# Shaping a minibinder against a zinc-ribbon protein

Our target was a zinc-ribbon domain-containing protein from an Armatimonadota bacterium, possibly just one domain of it. The site combined a largely hydrophobic helical face with neighboring loops and a short strand.

The target sequence: MANPSGGPGVLTFFCPRCYAENRQEDEQCRSCGARLDEESGDYVERLIRFSLHHPVPSIPPMAAETLGQIGDKRAVEPLMEMLSTSEEPGLLEAAAEALGRLKDDRAVPALHALLQRGTLPARMNAVVALGRIGGDEASRVLEEVAASDPSERVREEAKSISAWRRQAYGR

The starting binder, 68 residues in three helices: RRRRYRRLRAAFRRMRREYRRYARRNGSGSSPEAYDYFYYDVFDFFALFVRVAYGISREEVARLLREQ

Computed backbone of the complex, before any changes:
């Protein structure tokens, strides 16, 4: 139910550039002059700076998912930070999946660390992400996980991905 | 399409409930104006999410979420 109360015109909108409060009917930020047109906003920066850290529990995981779908690699380091600092299972799962979609090998150490502490679903997402990212380091981590993860399901998934990659690429 | 819209409505309602709980715990949910800000804050993020995920415009999201 969008705008059901017909809010009295006191609508708060955060500037996508400087995060100052503005009214929804404003066309330019009162603080920095940036356009407040939703079509011209820098969605990636807003998601990184505001949505990933939002206090509403459903928002950070959805923001991580959105960043993965956009595919902008500016999200790689912020998502890695979420993997290291969050204890929320849903956010860890979403961040691992998003990093896999971004296919940037900078994420490999963070995904490896998640495999040491995450819940089973988060570890599964990390294994899949490593397979999507690829490369020598990711392959090395997958082989380690295939040998040693406490869950047979995780070990089997890592083995399957490692075997497929070895057959396809000789590694 | 109709199943996807049901899921989107449910997701928005959950997010709205979570925001209300957060606002109440932090004292910002006790005034009528705070409730109005709450709707637009949550809706703004949700519209962005739906636009990226499904290509649905902000206007269509508003229509989708209107109660009947």
């Amino acid at each position: 139910m969008a705008n059901p109360s017909g809010g009295p015109g006191v609508l708060t909108f955060f500037c996508p550039r400087c995060y100052a409060e503005n009214r929804q009917e404003d066309e330019q930020c009162r603080s920095c002059g940036a356009r407040l047109d939703e079509e011209s906003g820098d969605y990636v920066e807003r998601l990184i700076r505001f949505s990933l850290h939002h206090p509403v529990p459903s928002i950070p995981p959805m923001a991580a998912e959105t960043l993965g779908q956009i595919g902008d690699k500016r999200a790689v380091e912020p998502l890695m930070e979420m993997l290291s600092t969050s204890e929320e299972p849903g956010l860890l799962e979403a961040a691992a999946e998003a990093l896999g979609r971004l296919k940037d090998d900078r994420a490999v150490p963070a995904l490896h660390a998640l495999l040491q502490r995450g819940t089973l679903p988060a570890r599964m997402n990390a294994v899949v992400a490593l397979g999507r990212i690829g490369g020598d380091e990711a392959s090395r981590v997958l082989e380690e996980v295939a040998a040693s993860d406490p869950s047979e399901r995780v070990r089997e998934e890592a083995k399957s991905i490692s075997a497929w990659r070895r057959q396809a690429y000789g590694r | 399409r109709r199943r996807r819209y049901r899921r989107l409505r449910a997701a928005f309602r959950r997010m709205r409930r979570e925001y209300r709980r957060y606002a109440r715990r932090n004292g910002s949910g006790s005034s009528p104006e705070a409730y109005d800000y709450f709707y637009y804050d949550v809706f703004d993020f949700f519209a962005l999410f739906v636009r990226v995920a499904y290509g649905i415009s902000r206007e269509e999201v508003a229509r989708l979420l209107r109660e009947q």

Every structure and binding outcome we will discuss came from a model, and none was measured. Each candidate was made from the best design so far, which we will call the template, and compared with it. Edits always refer to binder residues.

## Around the target's Met62

We began in helix 1 with Met15Leu, which was predicted to favor complex formation relative to the starting design. Methionine had packed against the target's Ile59 and Met62. Leucine kept Met62 and exchanged Ile59 for Ser58, while the pose shifted and the binder's Asp36 reached the target's Leu11. Leucine is similarly hydrophobic but less flexible, so it may have cost less to hold in place. This became the template.

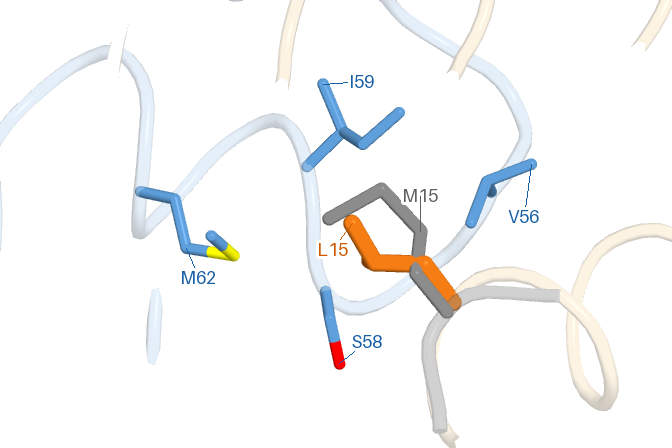
Met15Leu beside the target's Val56, Ser58, Ile59 and Met62, with the old side chain gray, the new one orange and target residues blue. Dashes in these pictures mark polar contacts in a single prediction; the discussion ignores those that don't recur across predictions.

For Leu15Asn, predicted binding affinity declined sharply. Where leucine had rested on the target's Ser58 and Met62, we now had no reliable pose at all. Asparagine is close to leucine in size, but polar and a poorer helix former, suggesting that the position needed a hydrophobic, helix-friendly residue. We kept leucine.

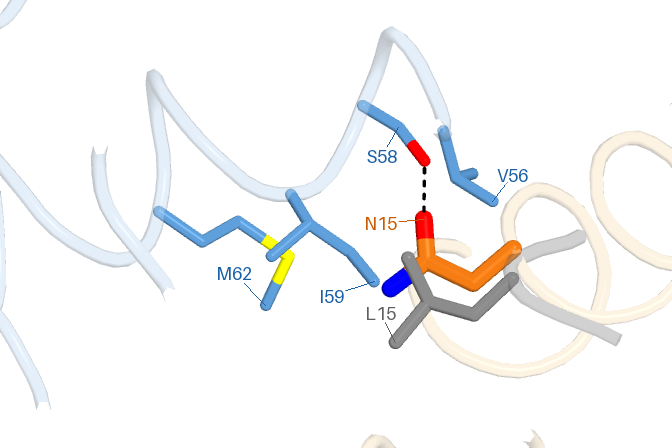
Leu15Asn with the target's Val56, Ser58, Ile59 and Met62.

For Phe49Tyr, in helix 2, computed affinity rose relative to the template. Both rings packed against the target's Met62 and Glu65, and the binder's Asp36 lost its contact with Leu11. A hydroxyl might suit this border between greasy and charged surface, but no new hydrogen bond appeared to account for the gain. Tyr49 went forward.

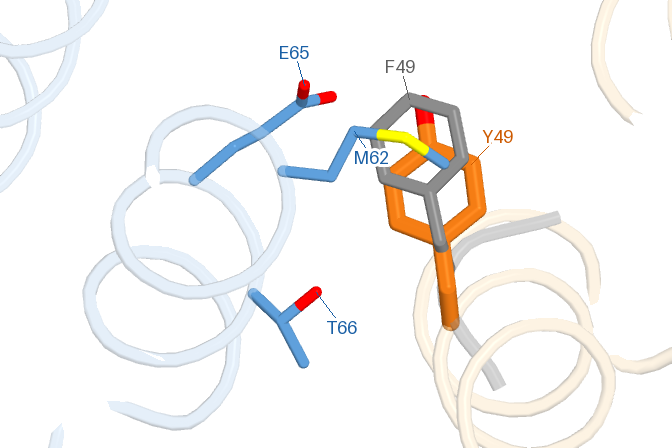
Phe49Tyr with the target's Met62, Glu65 and Thr66.

## Along helix 2

Tyr37Ala was predicted to leave affinity essentially intact. Tyrosine had leaned on the target's Thr12, whereas alanine found no lasting partner. Since a whole ring could go without apparent cost, that contact probably contributed little. The template stayed as it was.

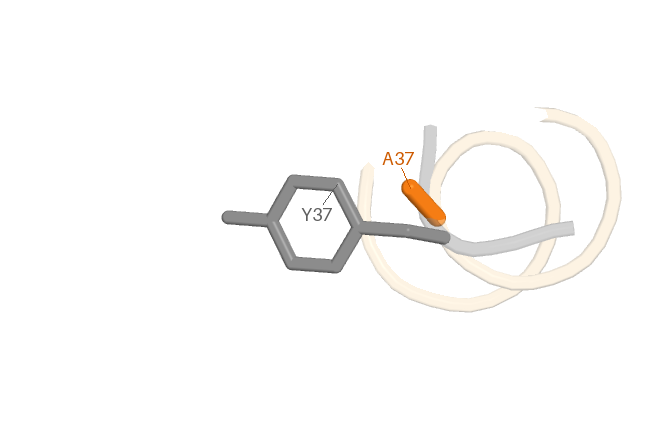
Tyr37Ala, with the old binder overlaid on the new pose and no target residue near enough to draw.

With Tyr40Arg, modelled engagement of the target persisted about unchanged. Tyrosine had packed against the target's Gln24; in a shifted pose, arginine only grazed the target's Tyr19. Tolerance of such different chemistry suggested a peripheral position. We did not take the edit forward.

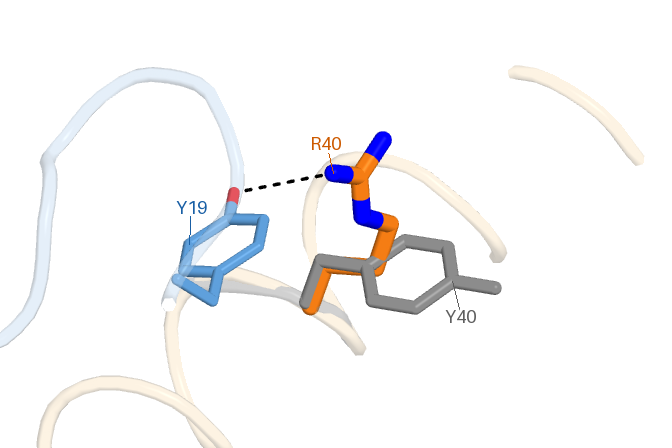
Tyr40Arg near the target's Tyr19, with the old binder overlaid on the new pose.

Relative to the template, Phe45Met appeared in the model to disfavor complex formation. Phenylalanine had nestled among the target's Leu47, Ser51, Ile59, Met62 and Ala63. Methionine lost Ser51, the pose moved, and the binder's Leu15 slid from Met62 to Ile59. A flexible chain presumably filled this pocket less well than a flat, rigid ring, so phenylalanine stayed.

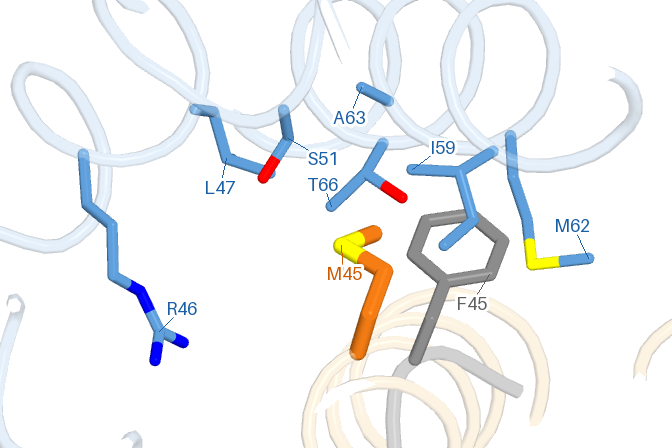
Phe45Met among the target's Leu47, Ser51, Ile59, Met62 and Ala63.

For Asp41Ser, predicted affinity held steady. Both side chains hydrogen-bonded to the target's His54, and a shift in pose brought the binder's Val42 onto the target's Ile59. The histidine apparently accepted a small polar partner with or without a charge. The template was unchanged.

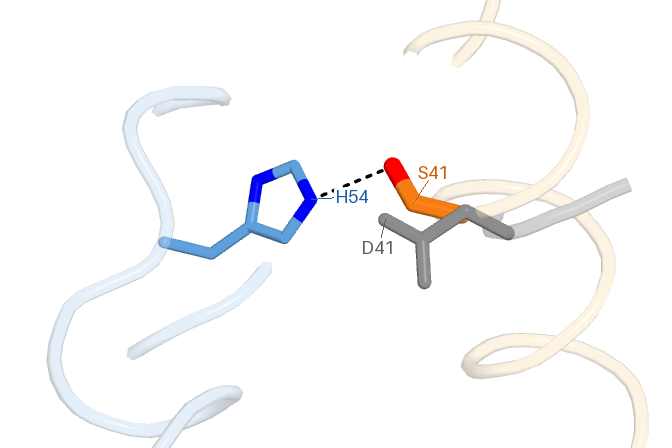
Asp41Ser beside the target's His54.

For Tyr40Arg + Asp44Trp + Leu48Thr + Ala53Leu, expected affinity stayed level with the template. As the pose shifted, position 40 moved from the target's Gln24 to Met1, and position 44 left Phe13 for Tyr43, Arg46 and Leu47. Leu53 packed on the target's Glu65 and Gln69, where alanine had only brushed Gln69, and the binder's Val52 also reached Gln69. But Thr48 barely reached the target's Leu47, giving up leucine's packing there and on Tyr43. Gains and losses may have cancelled, and we left this candidate behind.

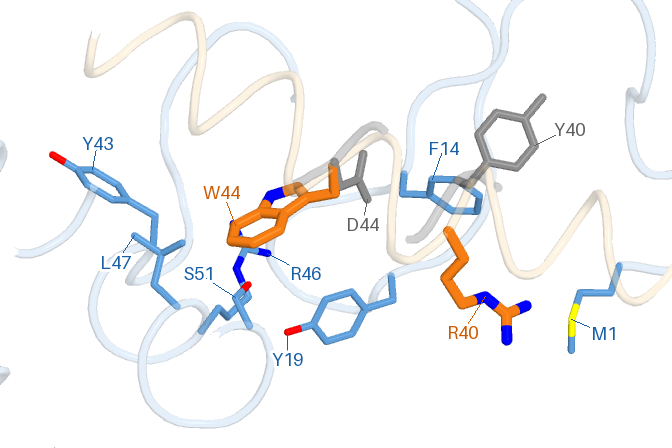
Tyr40Arg + Asp44Trp with the target's Met1, Tyr43, Arg46 and Leu47, the old binder overlaid on the new pose.

Tyr37Phe was computed to spare affinity. Without its hydroxyl, the ring no longer held steady contact with the target's Thr12, although the binder's Val42 gained Ile59. As with alanine, position 37 seemed to matter little in this template, and tyrosine remained.

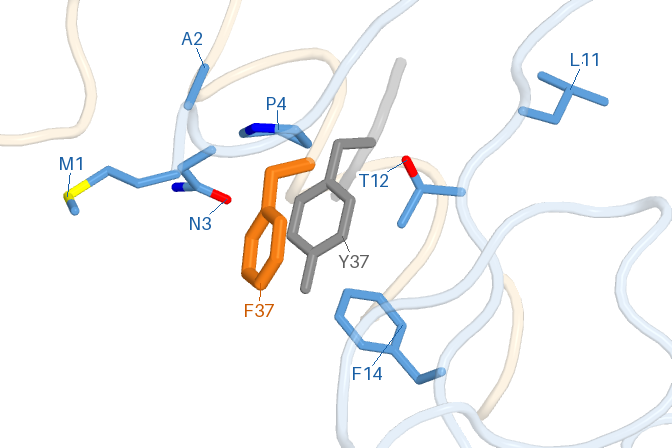
Tyr37Phe near the target's Asn3, Leu11, Thr12 and Phe14.

## Across the helical face

With Arg3Glu + Ala11Ile + Tyr40Arg + Asp41Ser, predicted engagement intensified. Ile11 reached the target's Met62, which alanine had not, and Ser41 preserved the hydrogen bond to His54. Position 3 stayed out of contact, position 40 let go of the target's Gln24, and in the shifted pose the binder's Tyr49 lost Glu65. Because the edits at 40 and 41 had each been neutral alone, extra hydrophobic cover from Ile11 was a tempting explanation, but no candidate isolated it. All four edits entered the template.

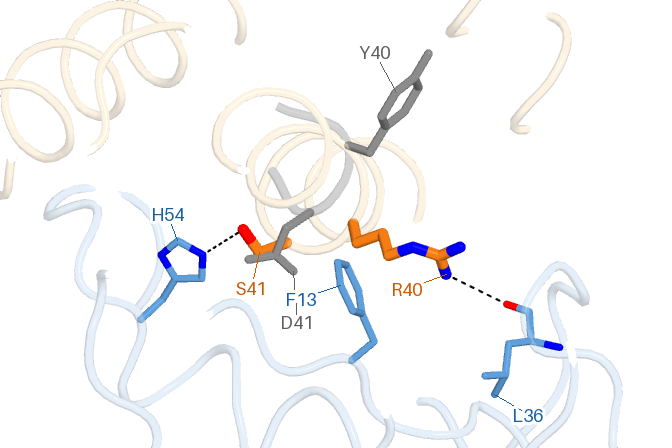
Tyr40Arg + Asp41Ser with the target's Phe13, Leu36 and His54, the old binder overlaid on the new pose.

Against this template, Ser28Thr + Asp36Trp + Ser41Thr + Phe45Tyr was predicted to disfavor complex formation strongly. The pose shifted, position 28 remained clear of the target, Trp36 picked up the target's Gln24, and the hydrogen bond from position 41 to His54 now involved backbone. Tyr45 hydrogen-bonded to the backbone of the target's Ala63 but lost the packing on Leu47 and Ala63. A hydroxyl may have been unwelcome in that mostly nonpolar pocket, though the other edits could share the blame. We kept none.

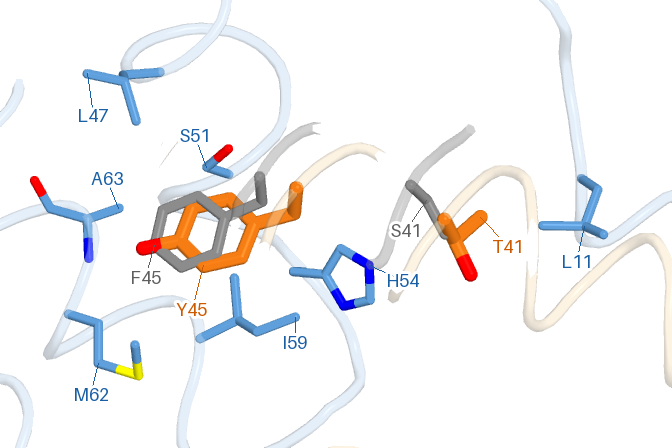
Phe45Tyr + Ser41Thr with the target's Leu47, Ser51, His54, Ile59, Met62 and Ala63.

For Arg14Asn + Asp44Asn + Phe45Ala + Arg58Leu, predicted affinity declined steeply, and the model could not place the binder with confidence. In the template, Arg14 had hydrogen-bonded to the target's Ser58 and Phe45 had filled its pocket, while the binder's positions 44 and 58 had no regular partners. Emptying the pocket was a likely cause, though not separable from the rest. The template stood.

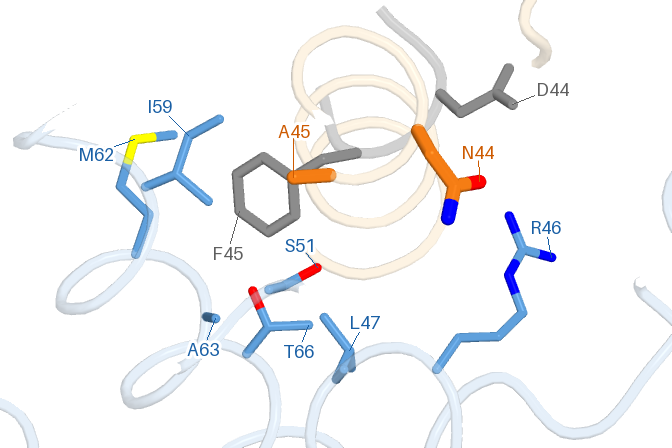
Phe45Ala + Asp44Asn overlaid on the template's pose, with the target's Arg46, Leu47, Ser51, Ile59, Met62 and Ala63.

## The rim of the interface

For Arg58Ala, in helix 3, computed affinity fell below the template's. Neither side chain touched the target consistently, so direct contacts did not explain the loss, although the pose moved. Arginine stayed.

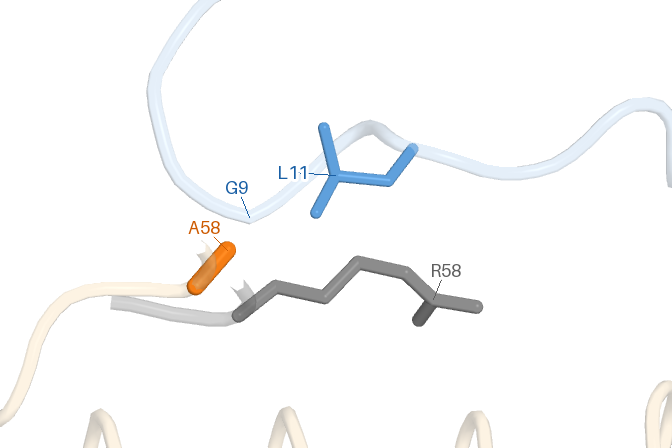
Arg58Ala near the target's Gly9 and Leu11, with the old binder overlaid on the new pose.

Arg58Met was predicted to compromise affinity. Unlike arginine, methionine packed on the target's Leu11, and the shifted pose put the binder's Phe38 against His54 and Val56. Those additions did not help. Both replacements removed a positive charge, so arginine may have acted through longer-range electrostatics or by steadying the binder itself. Again we retained it.

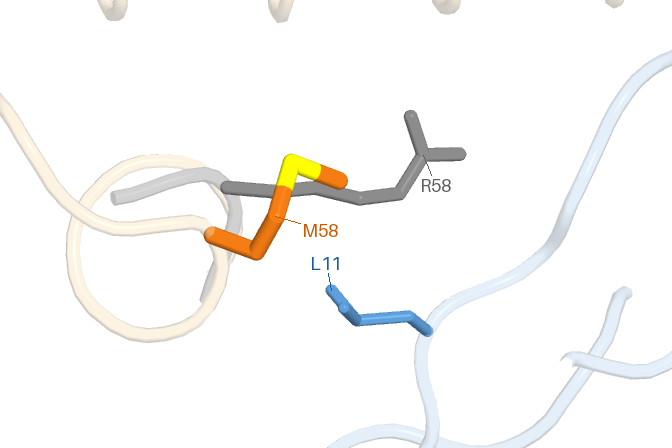
Arg58Met beside the target's Leu11, with the old binder overlaid on the new pose.

Back in helix 2, with Asp44Ala, modelled engagement waned. Aspartate had no steady partner in this template, whereas alanine packed on the target's Phe14 and Tyr19. The binder had repositioned, bringing its Tyr39 to the target's Phe14 and its Arg40 to Ala20. Removing the charge perhaps encouraged a less favorable seating, and we kept aspartate.

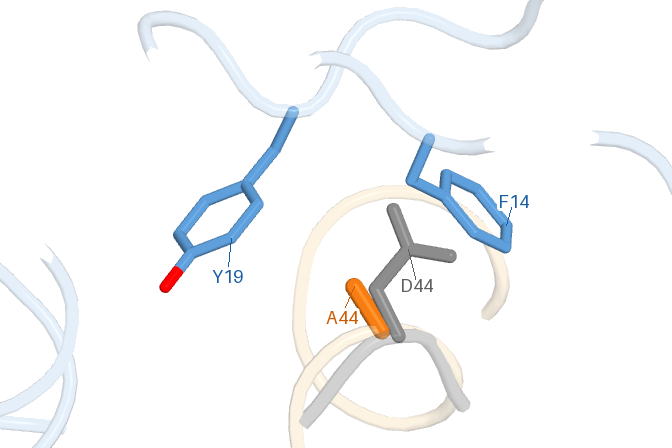
Asp44Ala with the target's Phe14 and Tyr19, the old binder overlaid on the new pose.

Relative to the template, Tyr39Trp + Asp44Trp seemed, by prediction, to disfavor complex formation. Position 39 made no lasting contact before or after. Trp44 reached the target's Phe14, Tyr19 and Arg46, and the binder's Ser41 also met that tyrosine as the pose shifted. The drift toward the target's aromatic residues echoed the alanine candidate, although two edits left the cause uncertain. Neither was adopted.

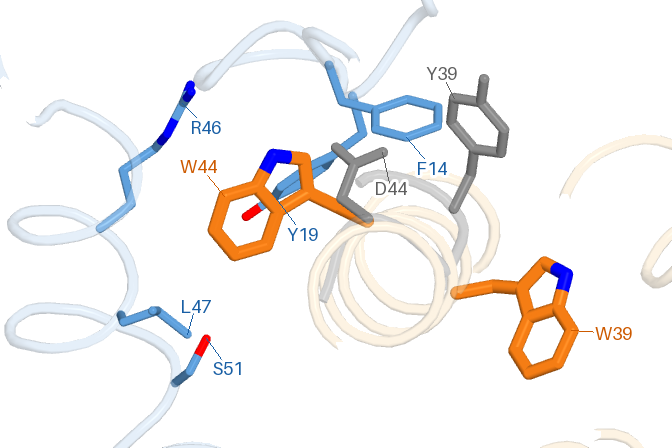
Asp44Trp + Tyr39Trp with the target's Phe14, Tyr19 and Arg46, the old binder overlaid on the new pose.

For Asp36Ala, expected affinity held about steady. The pose shifted, but neither residue maintained contact with the target. This aspartate's charge seemed dispensable, and the template did not change.

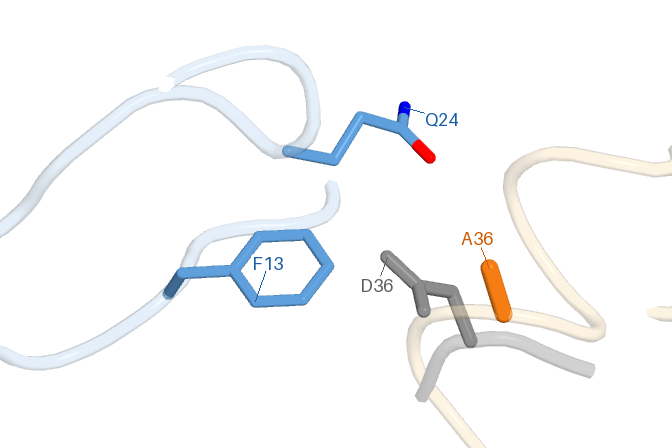
Asp36Ala near the target's Phe13 and Gln24.

For Tyr19Ala + Ala62Glu, predicted affinity rose above the template's. The binder's Tyr19, in helix 1, had packed on the target's Val56, which alanine scarcely touched; position 62, in helix 3, remained out of contact. In the new pose, the binder's Ser30 packed on the target's Leu11 and hydrogen-bonded to its backbone, while the binder's Ala34 met Phe13. Removing a bulky ring may have let the binder settle against this loop and strand, but Glu62 could also have contributed. Both edits went forward.

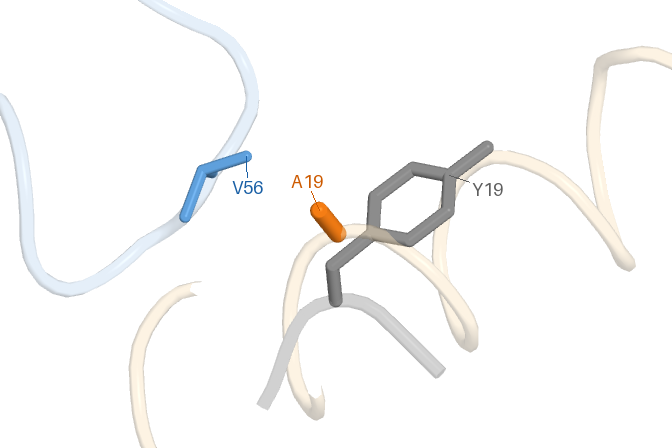
Tyr19Ala beside the target's Val56.

Asp44Trp, on its own, was computed to compromise affinity. Tryptophan packed on the target's Phe14 and Arg46, where aspartate had held no contact. With the pose shifted, the binder's Tyr49, Arg58 and Leu65 reached the target's Glu65, Phe13 and Leu11, respectively. However, the contacts from the binder's Ser30 and Ala34 disappeared, plausibly a poor trade. We kept the template.

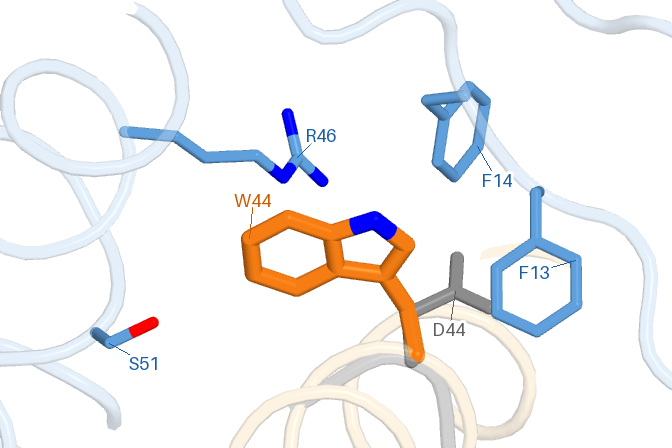
Asp44Trp with the target's Phe13, Phe14 and Arg46, the old binder overlaid on the new pose.

## The whole interface

The best design overall carried Arg3Glu + Ala11Ile + Met15Leu + Tyr19Ala + Tyr40Arg + Asp41Ser + Phe49Tyr + Ala62Glu. It was predicted to bind far better than the starting design, with a confidently modelled interface.

Its sequence: RRERYRRLRAIFRRLRREARRYARRNGSGSSPEAYDYFYRSVFDFFALYVRVAYGISREEVERLLREQ

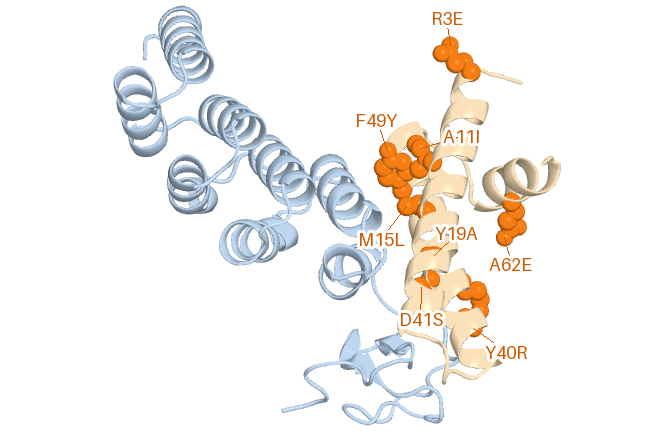
The final complex, with the target pale blue, the binder pale orange and side chains that differ from the start as orange spheres.

So what did this target want? The predictions favored a hydrophobic center, with phenylalanine at binder position 45 filling the pocket among the target's Leu47, Ser51, Ile59, Met62 and Ala63. They favored leucine at 15 and tyrosine at 49, which joined Ile11 around the target's Met62. The binder's Val42, Leu48 and Val52 extended this nonpolar surface, though none was tested alone.

Polar contacts framed that center. The binder's Arg14 and Glu18 hydrogen-bonded to the target's Ser58, and a small polar residue at 41, serine or aspartate, served His54. At the target's N-terminal loop and strand, the binder's Asn26, Ser28 and Ser30 hydrogen-bonded to backbone, while Tyr22, Tyr35 and Phe38 packed on Leu11, and Ala34 and Tyr37 on Phe13. Alanine at 19, paired with glutamate at 62, suited this arrangement. Positions 36, 37 and 40 were tolerant in the templates where they were changed singly.

The predictions argued against asparagine at 15, against replacing Phe45, and against trading Asp44 or Arg58 for hydrophobic residues in the later templates, even when that created new contacts. They favored a well-filled hydrophobic center, with those two charges left in place at the rim.